# Tuning a minibinder against an Amycolatopsis transcriptional regulator

The target is a winged helix-turn-helix transcriptional regulator from Amycolatopsis.

Target sequence: MLLNIYHGGHELFAGRLMNAVESRTDLIQAISGKWTFTVMAALHRREIGFSELLAETEMEPKQMVRVLERLRQFGLVERFVPSVNSSWRPRYRLSEIGSEVLVRTGEIAAAWAESTGRKNFFSDTADCGTQ

Starting minibinder: MTKEEYERLLKILYERGVKRFKEKFGRPPSPEENRWIYDLLEDLHGEYKVESEEDLEKALKAFEKYLDKYEKN

Folding the sequences together gives this model.
Amino acid sequence: MLLNIYHGGHELFAGRLMNAVESRTDLIQAISGKWTFTVMAALHRREIGFSELLAETEMEPKQMVRVLERLRQFGLVERFVPSVNSSWRPRYRLSEIGSEVLVRTGEIAAAWAESTGRKNFFSDTADCGTQ
Amino acid sequence: MTKEEYERLLKILYERGVKRFKEKFGRPPSPEENRWIYDLLEDLHGEYKVESEEDLEKALKAFEKYLDKYEKN
């Protein structure tokens, strides 16, 4: 979003930019956890339940609860209980904005890594000696 | 099954799971532990389509495998 601390009609625009700065801080806090993108990537592929998330990520259950609670609190993940054939199994999925956050942060991270030479661990340290 | 029956069986499953936790670790679960236990048992309830005593026991056996891994680390 544009920084809009200009006078006049820009007061409304500046208010939106200041909210965007605070929202950016909140968003970064929501997604800064070690396991956050691991969980989001698992949910990007399909809607799944708690035990399936544990199996796919190999995370400890308390870590999963913390990550899911945070992602739900910030609107990036949704929990729902489909009532089909008397099976009331809770499922998790990315929200629409959660999917966008996952994709866009991946694009930004890739651009940042390419721009700064952070491609992978061995490429930057072991292989760069021969390049 | 009805929503009432689902909730009743889930409550039974949860109570039995907490009992298994207490038996294994010699104490009740902490509040944080109760949160993942409930989420896990709720998911296992649906996975095993718990409707009978046999289903409850299968779900509890699956839960116990998570308990076995919990304190090793």
């Amino acid at each position: 979003m544009l920084l809009n601390i200009y006078h006049g009609g820009h007061e409304l625009f500046a208010g939106r930019l200041m909210n965007a700065v605070e929202s950016r801080t909140d968003l970064i806090q929501a997604i800064s956890g070690k396991w956050t993108f691991t969980v989001m990537a698992a949910l990007h592929r399909r809607e799944i339940g708690f035990s399936e998330l544990l199996a796919e990520t190999e995370m400890e259950p308390k870590q999963m609860v913390r990550v899911l609670e945070r992602l739900r609190q910030f609107g990036l993940v949704e929990r729902f209980v489909p009532s089909v054939n008397s099976s009331w199994r809770p499922r998790y999925r990315l929200s629409e904005i959660g999917s966008e956050v996952l994709v866009r942060t991946g694009e930004i991270a890739a651009a940042w890594a390419e721009s700064t030479g952070r491609k992978n661990f061995f490429s930057d340290t072991a292989d760069c000696g021969t390049q | 099954m009805t929503k009432e029956e689902y909730e009743r069986l889930l409550k039974i499953l949860y109570e039995r799971g907490v009992k298994r936790f207490k038996e294994k670790f010699g104490r009740p679960p902490s509040p944080e532990e109760n949160r993942w236990i409930y989420d896990l048992l709720e998911d296992l309830h649906g996975e095993y389509k718990v409707e009978s005593e046999e289903d409850l026991e299968k779900a509890l056996k699956a839960f116990e495998k998570y308990l076995d891994k919990y304190e090793k680390n």

Every structure and outcome here is a computed prediction, with no lab measurement behind it.

## K3->E/K49->G

The binder's K3, in helix 1, rests on target W88, while its loop residue K49 has no steady partner. Does K3->E/K49->G make the association less stable?

Yes, it is predicted to be far less stable, so the starting sequence remains the working design. E3 still meets target W88 and G49 stays unpaired, so the contacts do not explain the drop.

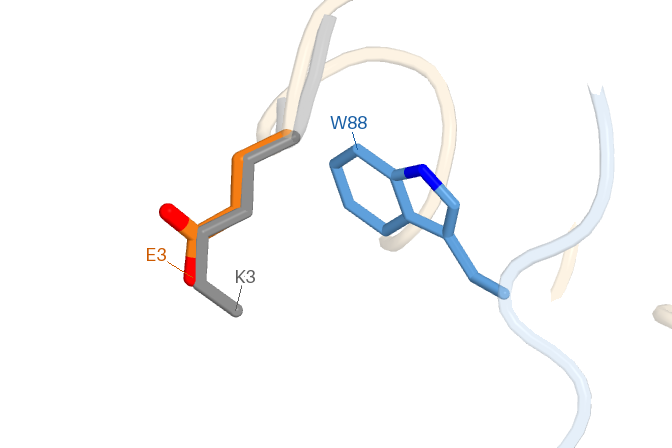
K3->E beside target W88, with the old binder laid onto the new pose, the old side chain gray, the new one orange and the target blue. Dashes in these pictures mark polar contacts in a single prediction; only those that persist from model to model count as bonds in the text.

## K3->R/R35->N

This candidate changes K3 along with R35, a helix 2 residue salt-bridged to target E69. Would you expect K3->R/R35->N to help the binder engage?

No, it should hinder engagement, and the pair is dropped. R3 stays on target W88, but N35 only grazes target V65 and E69. The lost salt bridge is a plausible cause, though the replacements are not separated here.

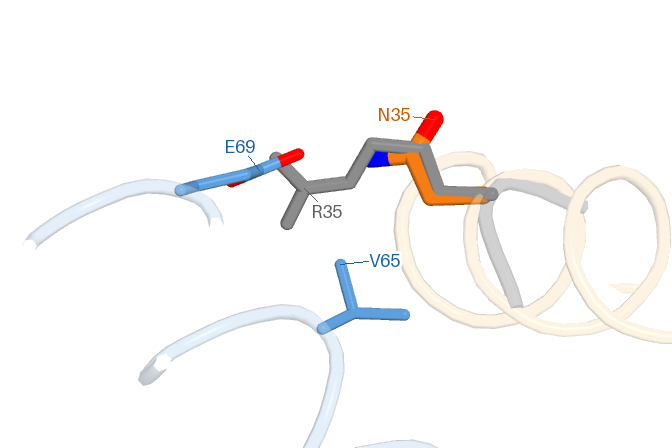
R35->N with target V65 and E69.

## D39->L

In binder helix 2, D39 lies against target F50. Does D39->L favour binding or disfavour it?

The prediction favours it, and L39 joins the working design. Leucine meets the same ring, so the gain probably comes from chemistry: a hydrocarbon suits an aromatic surface better than a carboxylate, which is costly to shield from water.

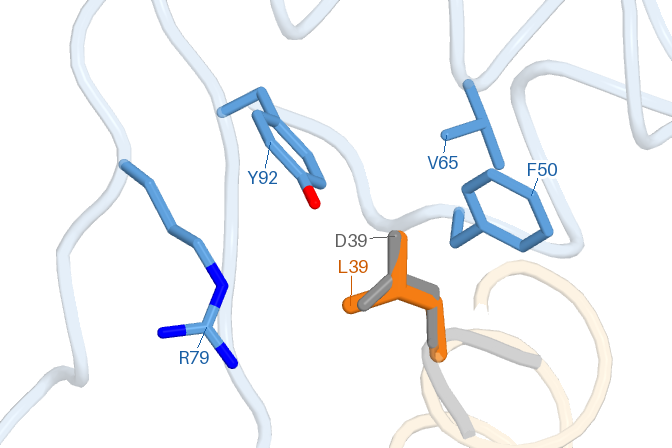
D39->L among target F50, V65, R79 and Y92.

## L40->I

Next along the binder, L40 touches target F50 and S51. If we introduce L40->I, should we expect improvement?

No, expect a decline, so leucine stays. I40 keeps target F50 and reaches L54 and P61, but leaves S51. Isoleucine branches close to the backbone, a shape that may fit this spot less well.

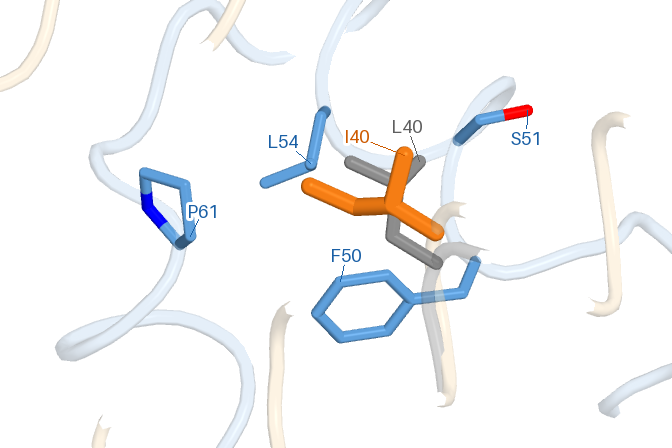
L40->I with target F50, S51, L54 and P61.

## W36->Y

W36, in binder helix 2, leans on target P61 and K62. Does W36->Y destabilise the complex?

Yes, the modelled association is less stable, and tryptophan is kept. Y36 touches target F50, L54 and P61 but not K62, and binder Y66 loses target L54. Tryptophan's larger ring system probably covers this patch better.

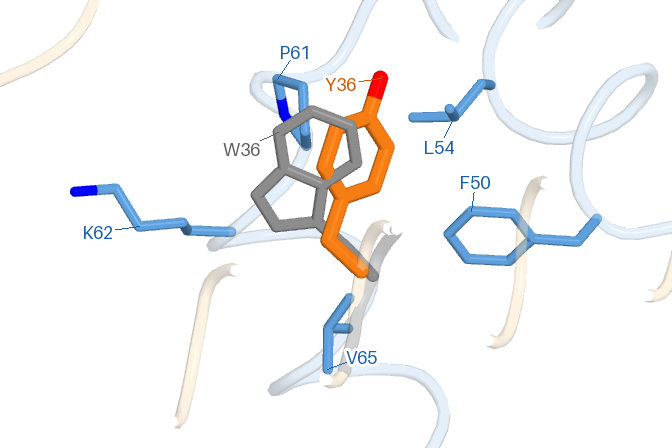
W36->Y among target F50, L54, P61, K62 and V65.

## L40->Y

Back at binder position 40, leucine sits against target F50 and S51. Would you expect L40->Y to help engagement?

Yes, it should help, and Y40 is carried forward. Tyrosine holds both contacts and adds target L54, while binder W36 now reaches target F50 and binder D43 settles against target S51. The ring seems to extend the packing without giving up S51, as isoleucine does.

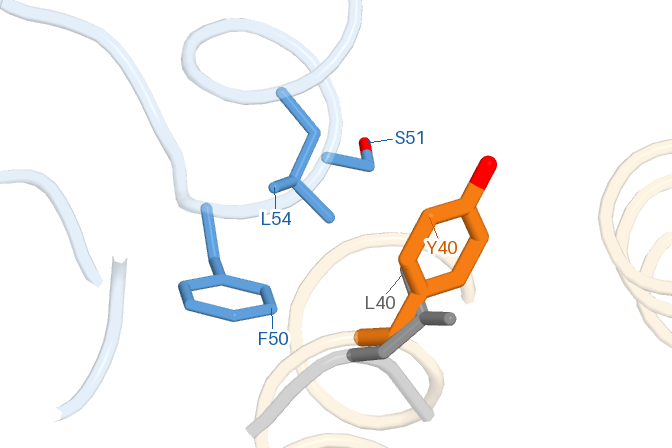
L40->Y with target F50, S51 and L54.

## E32->R/K49->E

Binder E32, in helix 2, touches target K62 and forms a salt bridge with target R66. Binder K49 only brushes target N85 and S87. Does E32->R/K49->E favour binding or disfavour it?

It is predicted to disfavour binding, and neither replacement is kept. R32 puts a positive charge near target R66, and E49 has no lasting contact. Turning attraction into repulsion is the likely problem, although E49 may contribute.

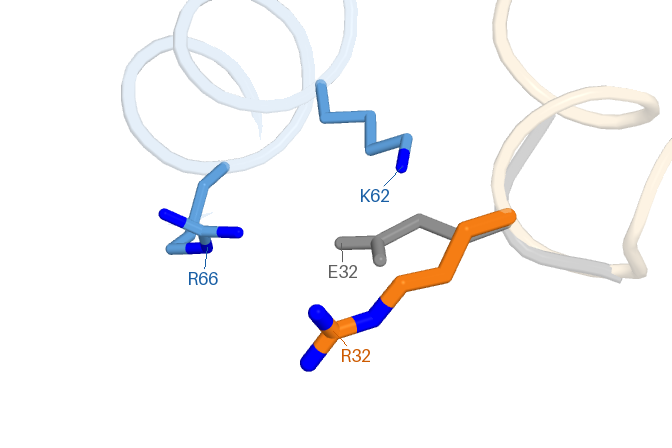
E32->R with target K62 and R66.

## K3->R

This candidate changes only the binder lysine lying on target W88. Should we expect K3->R to improve the binder?

No, expect no meaningful change, and K3 stays. R3 hardly reaches the tryptophan, suggesting that this contact matters little. That points to R35->N as the trouble in the earlier pair, though the working design has changed since.

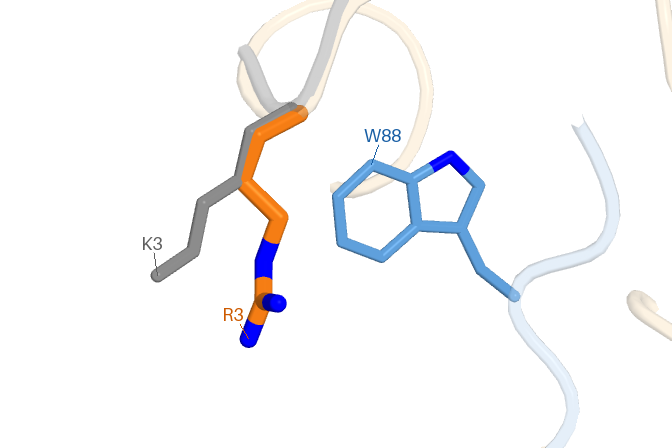
K3->R beside target W88.

## G46->L

G46, late in binder helix 2, lies just within reach of target S87, W88 and R89. Does G46->L make the association less stable?

Yes, predicted stability falls sharply, so glycine remains. L46 presses on target W88, R89 and P90, while binder E47 stops packing against target R89. Having no side chain here probably leaves room for the target loop to sit close.

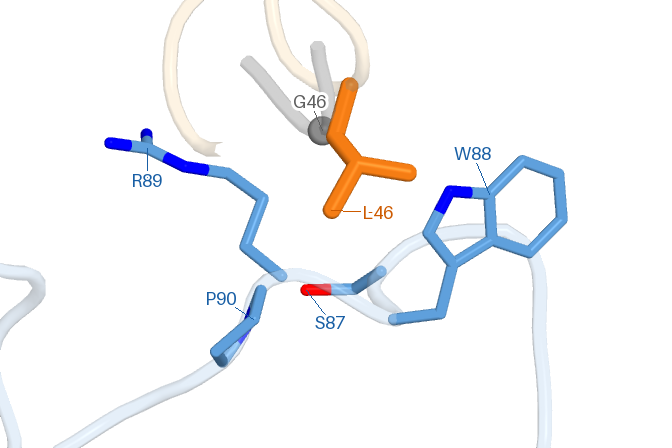
G46->L with target S87, W88, R89 and P90.

## L39->F

The binder's L39 rests against target F50. Would you expect L39->F to help it engage?

No, it should hinder engagement, and leucine is retained. F39 adds target V65, but binder W36 and D43 lose their packing on target F50 and S51, respectively. The site appears to welcome a nonpolar group, but a ring may crowd its neighbours.

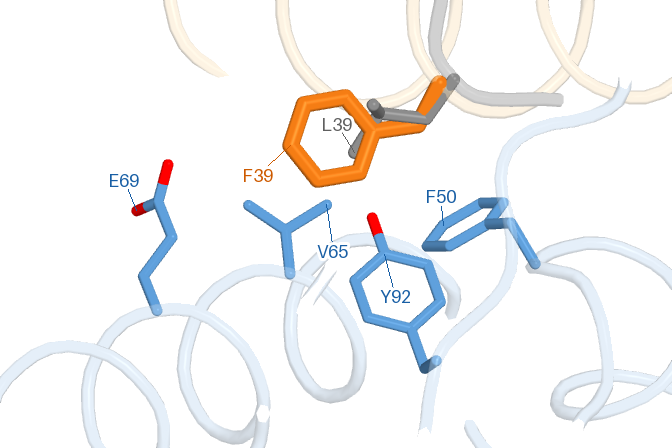
L39->F among target F50, V65, E69 and Y92.

## L39->F/Y66->W

Binder L39 touches target F50, and Y66, in binder helix 3, touches target L54. Does L39->F/Y66->W favour binding or disfavour it?

The prediction strongly disfavours it, and the pair is set aside. F39 adds target V65 and W66 adds target P61, yet binder D43 again loses packing on target S51. The decline exceeds that of L39->F alone, suggesting that extra bulk at 66 compounds a poor fit.

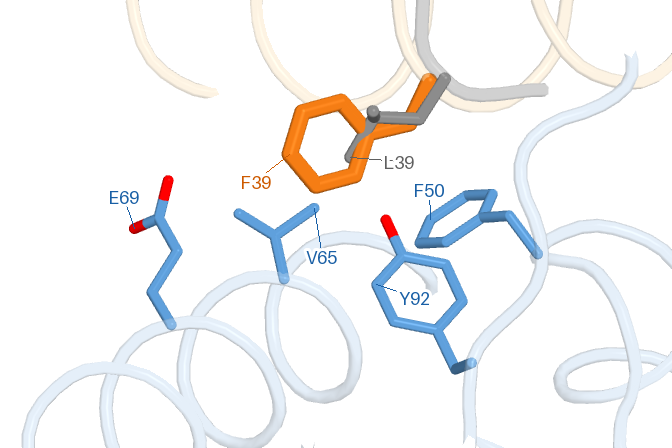
L39->F in the paired candidate, with target F50, V65, E69 and Y92.

## E33->D/E47->K

In binder helix 2, E33 has no steady partner, while E47 lies against target R89 and forms a salt bridge with it. If we introduce E33->D/E47->K, should we expect improvement?

Yes, improvement is expected, and both enter the working design. D33 forms a salt bridge with target K62, while K47 still touches target R89 without the charge pairing. The new bridge may outweigh the lost one, but neither replacement can be credited alone.

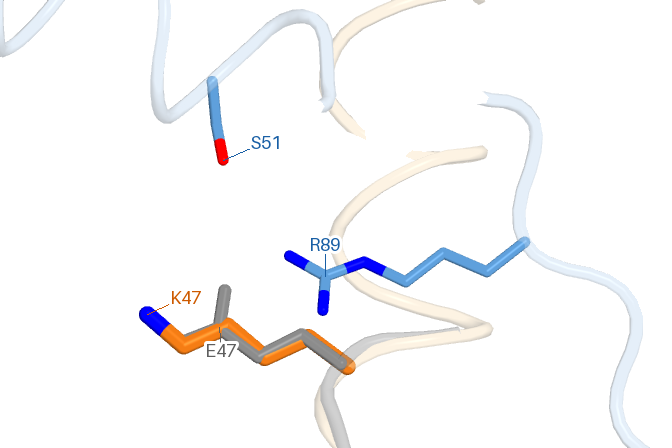
E47->K with target S51 and R89.

## E42->Q

E42, in binder helix 2, pairs its charge with target R79 and touches target P90. Does E42->Q make the association less stable?

No, computed stability is about the same, and E42 stays. Q42 hydrogen-bonds to target R79 and still meets P90, so a neutral polar partner seems sufficient.

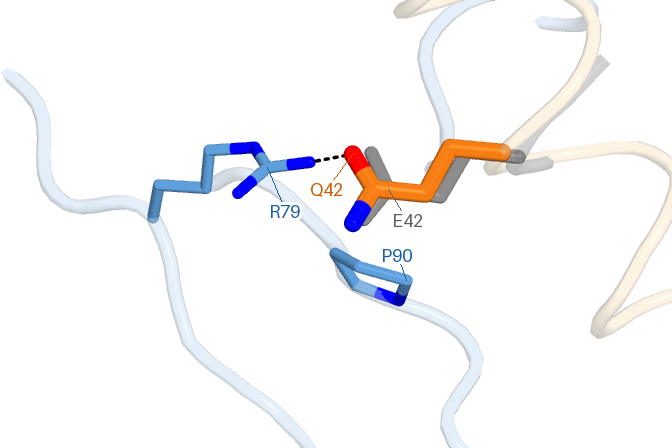
E42->Q with target R79 and P90.

## S30->N

The binder's loop residue S30 only skims target K62. Would you expect S30->N to help engagement?

No, predicted engagement seems unaffected, and serine is kept. N30 makes equally faint contact, consistent with a position on the rim of the interface.

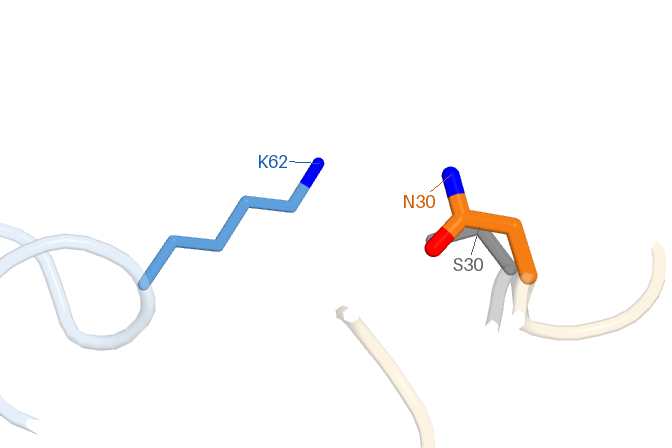
S30->N near target K62.

## E71->K

E71, in binder helix 3, makes no regular contact with the target. Does E71->K favour binding or disfavour it?

Neither, it seems from the prediction, so E71 remains. K71 also finds no partner, which probably explains why reversing the charge matters so little.

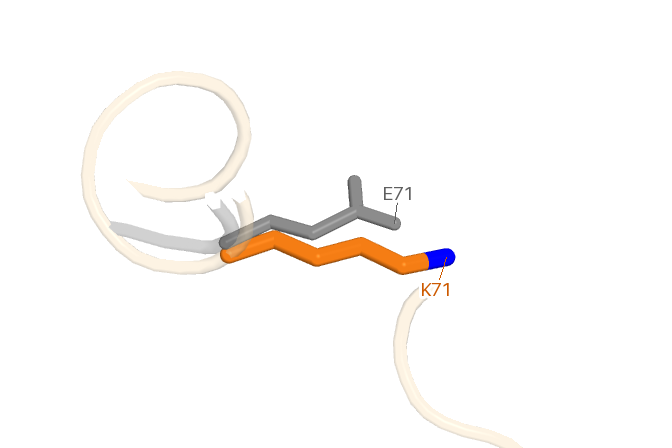
E71->K, with no target residue close enough to draw.

## K47->A

Binder K47 lies along target R89. Should we expect K47->A to improve the binder?

No, expect little change, and K47 stays. A47 scarcely reaches the arginine, so lysine's packing looks dispensable. The earlier paired gain may therefore owe more to adding D33 or removing E47 than to lysine itself.

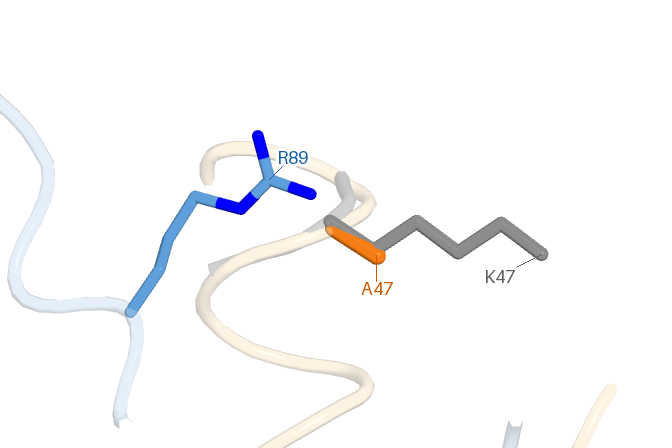
K47->A beside target R89.

## K49->R/Y70->R

Binder K49 grazes target S87, and Y70, in binder helix 3, rests on target P61. Does K49->R/Y70->R destabilise the complex?

No, modelled stability is about the same, and the working design stands. R49 hydrogen-bonds to target N85, and R70 keeps target P61 while forming a salt bridge with target E60. Binder Y66, however, loses target L54 and P61, which may offset those additions.

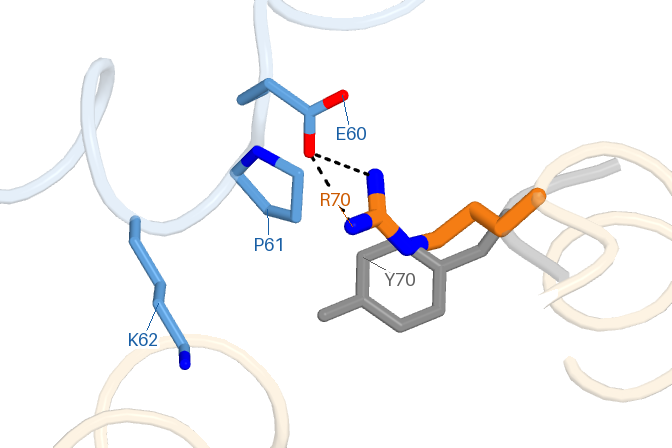
Y70->R with target E60, P61 and K62.

## Y40->M/Y66->M

Binder Y40 covers target F50, S51 and L54, and binder Y66 covers target L54 and P61. Would you expect Y40->M/Y66->M to help engagement?

No, it should hinder it, and both tyrosines stay. M40 holds only target F50, M66 just brushes target L54, and binder W36 loses target K62. Flexible methionines probably cover this surface less well than rings, though each one's share is unknown.

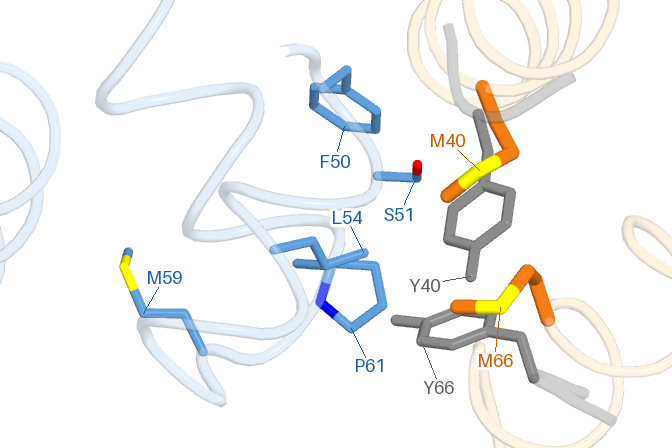
Y40->M/Y66->M with target F50, S51, L54, M59 and P61.

## What this target wants from a binder

The best design carries E33->D/D39->L/L40->Y/E47->K. It is predicted to be far better than the start, with a confidently modelled interface.

Final sequence: MTKEEYERLLKILYERGVKRFKEKFGRPPSPEDNRWIYLYLEDLHGKYKVESEEDLEKALKAFEKYLDKYEKN

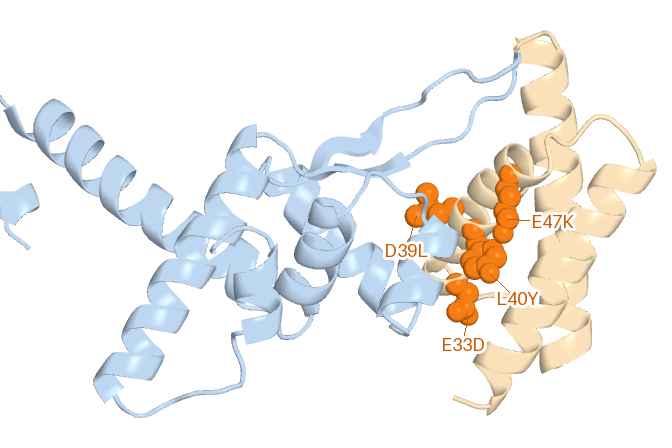
The final complex, with the target pale blue, the binder pale orange and side chains that differ from the start as orange spheres.

The predictions favour a well-fitted nonpolar core over target F50, L54 and P61. Binder helix 2 supplies most of it, with tryptophan at 36, leucine at 39 and tyrosine at 40, supported by Y66 and Y70 from helix 3. In helix 1, Y6 lies on target W88 and hydrogen-bonds to its backbone.

Around that core, they favour complementary polar groups: acids at binder 32 and 33 facing target R66 and K62, arginine at 35 facing target E69, and glutamate or glutamine at 42 facing target R79. Binder D43 links target S51 and R89, although, like Y6, it is never varied. Binder positions 30, 47 and 71 tolerate the single replacements tried.

The predictions argue against bulk at binder 46, an acid or a large ring at 39, isoleucine at 40 and a smaller ring at 36. Paired replacements also cast doubt on a positive charge at 32 and on methionines at 40 and 66. Extra contacts alone are a poor guide, since a side chain that touches more of the target can also disturb its neighbours.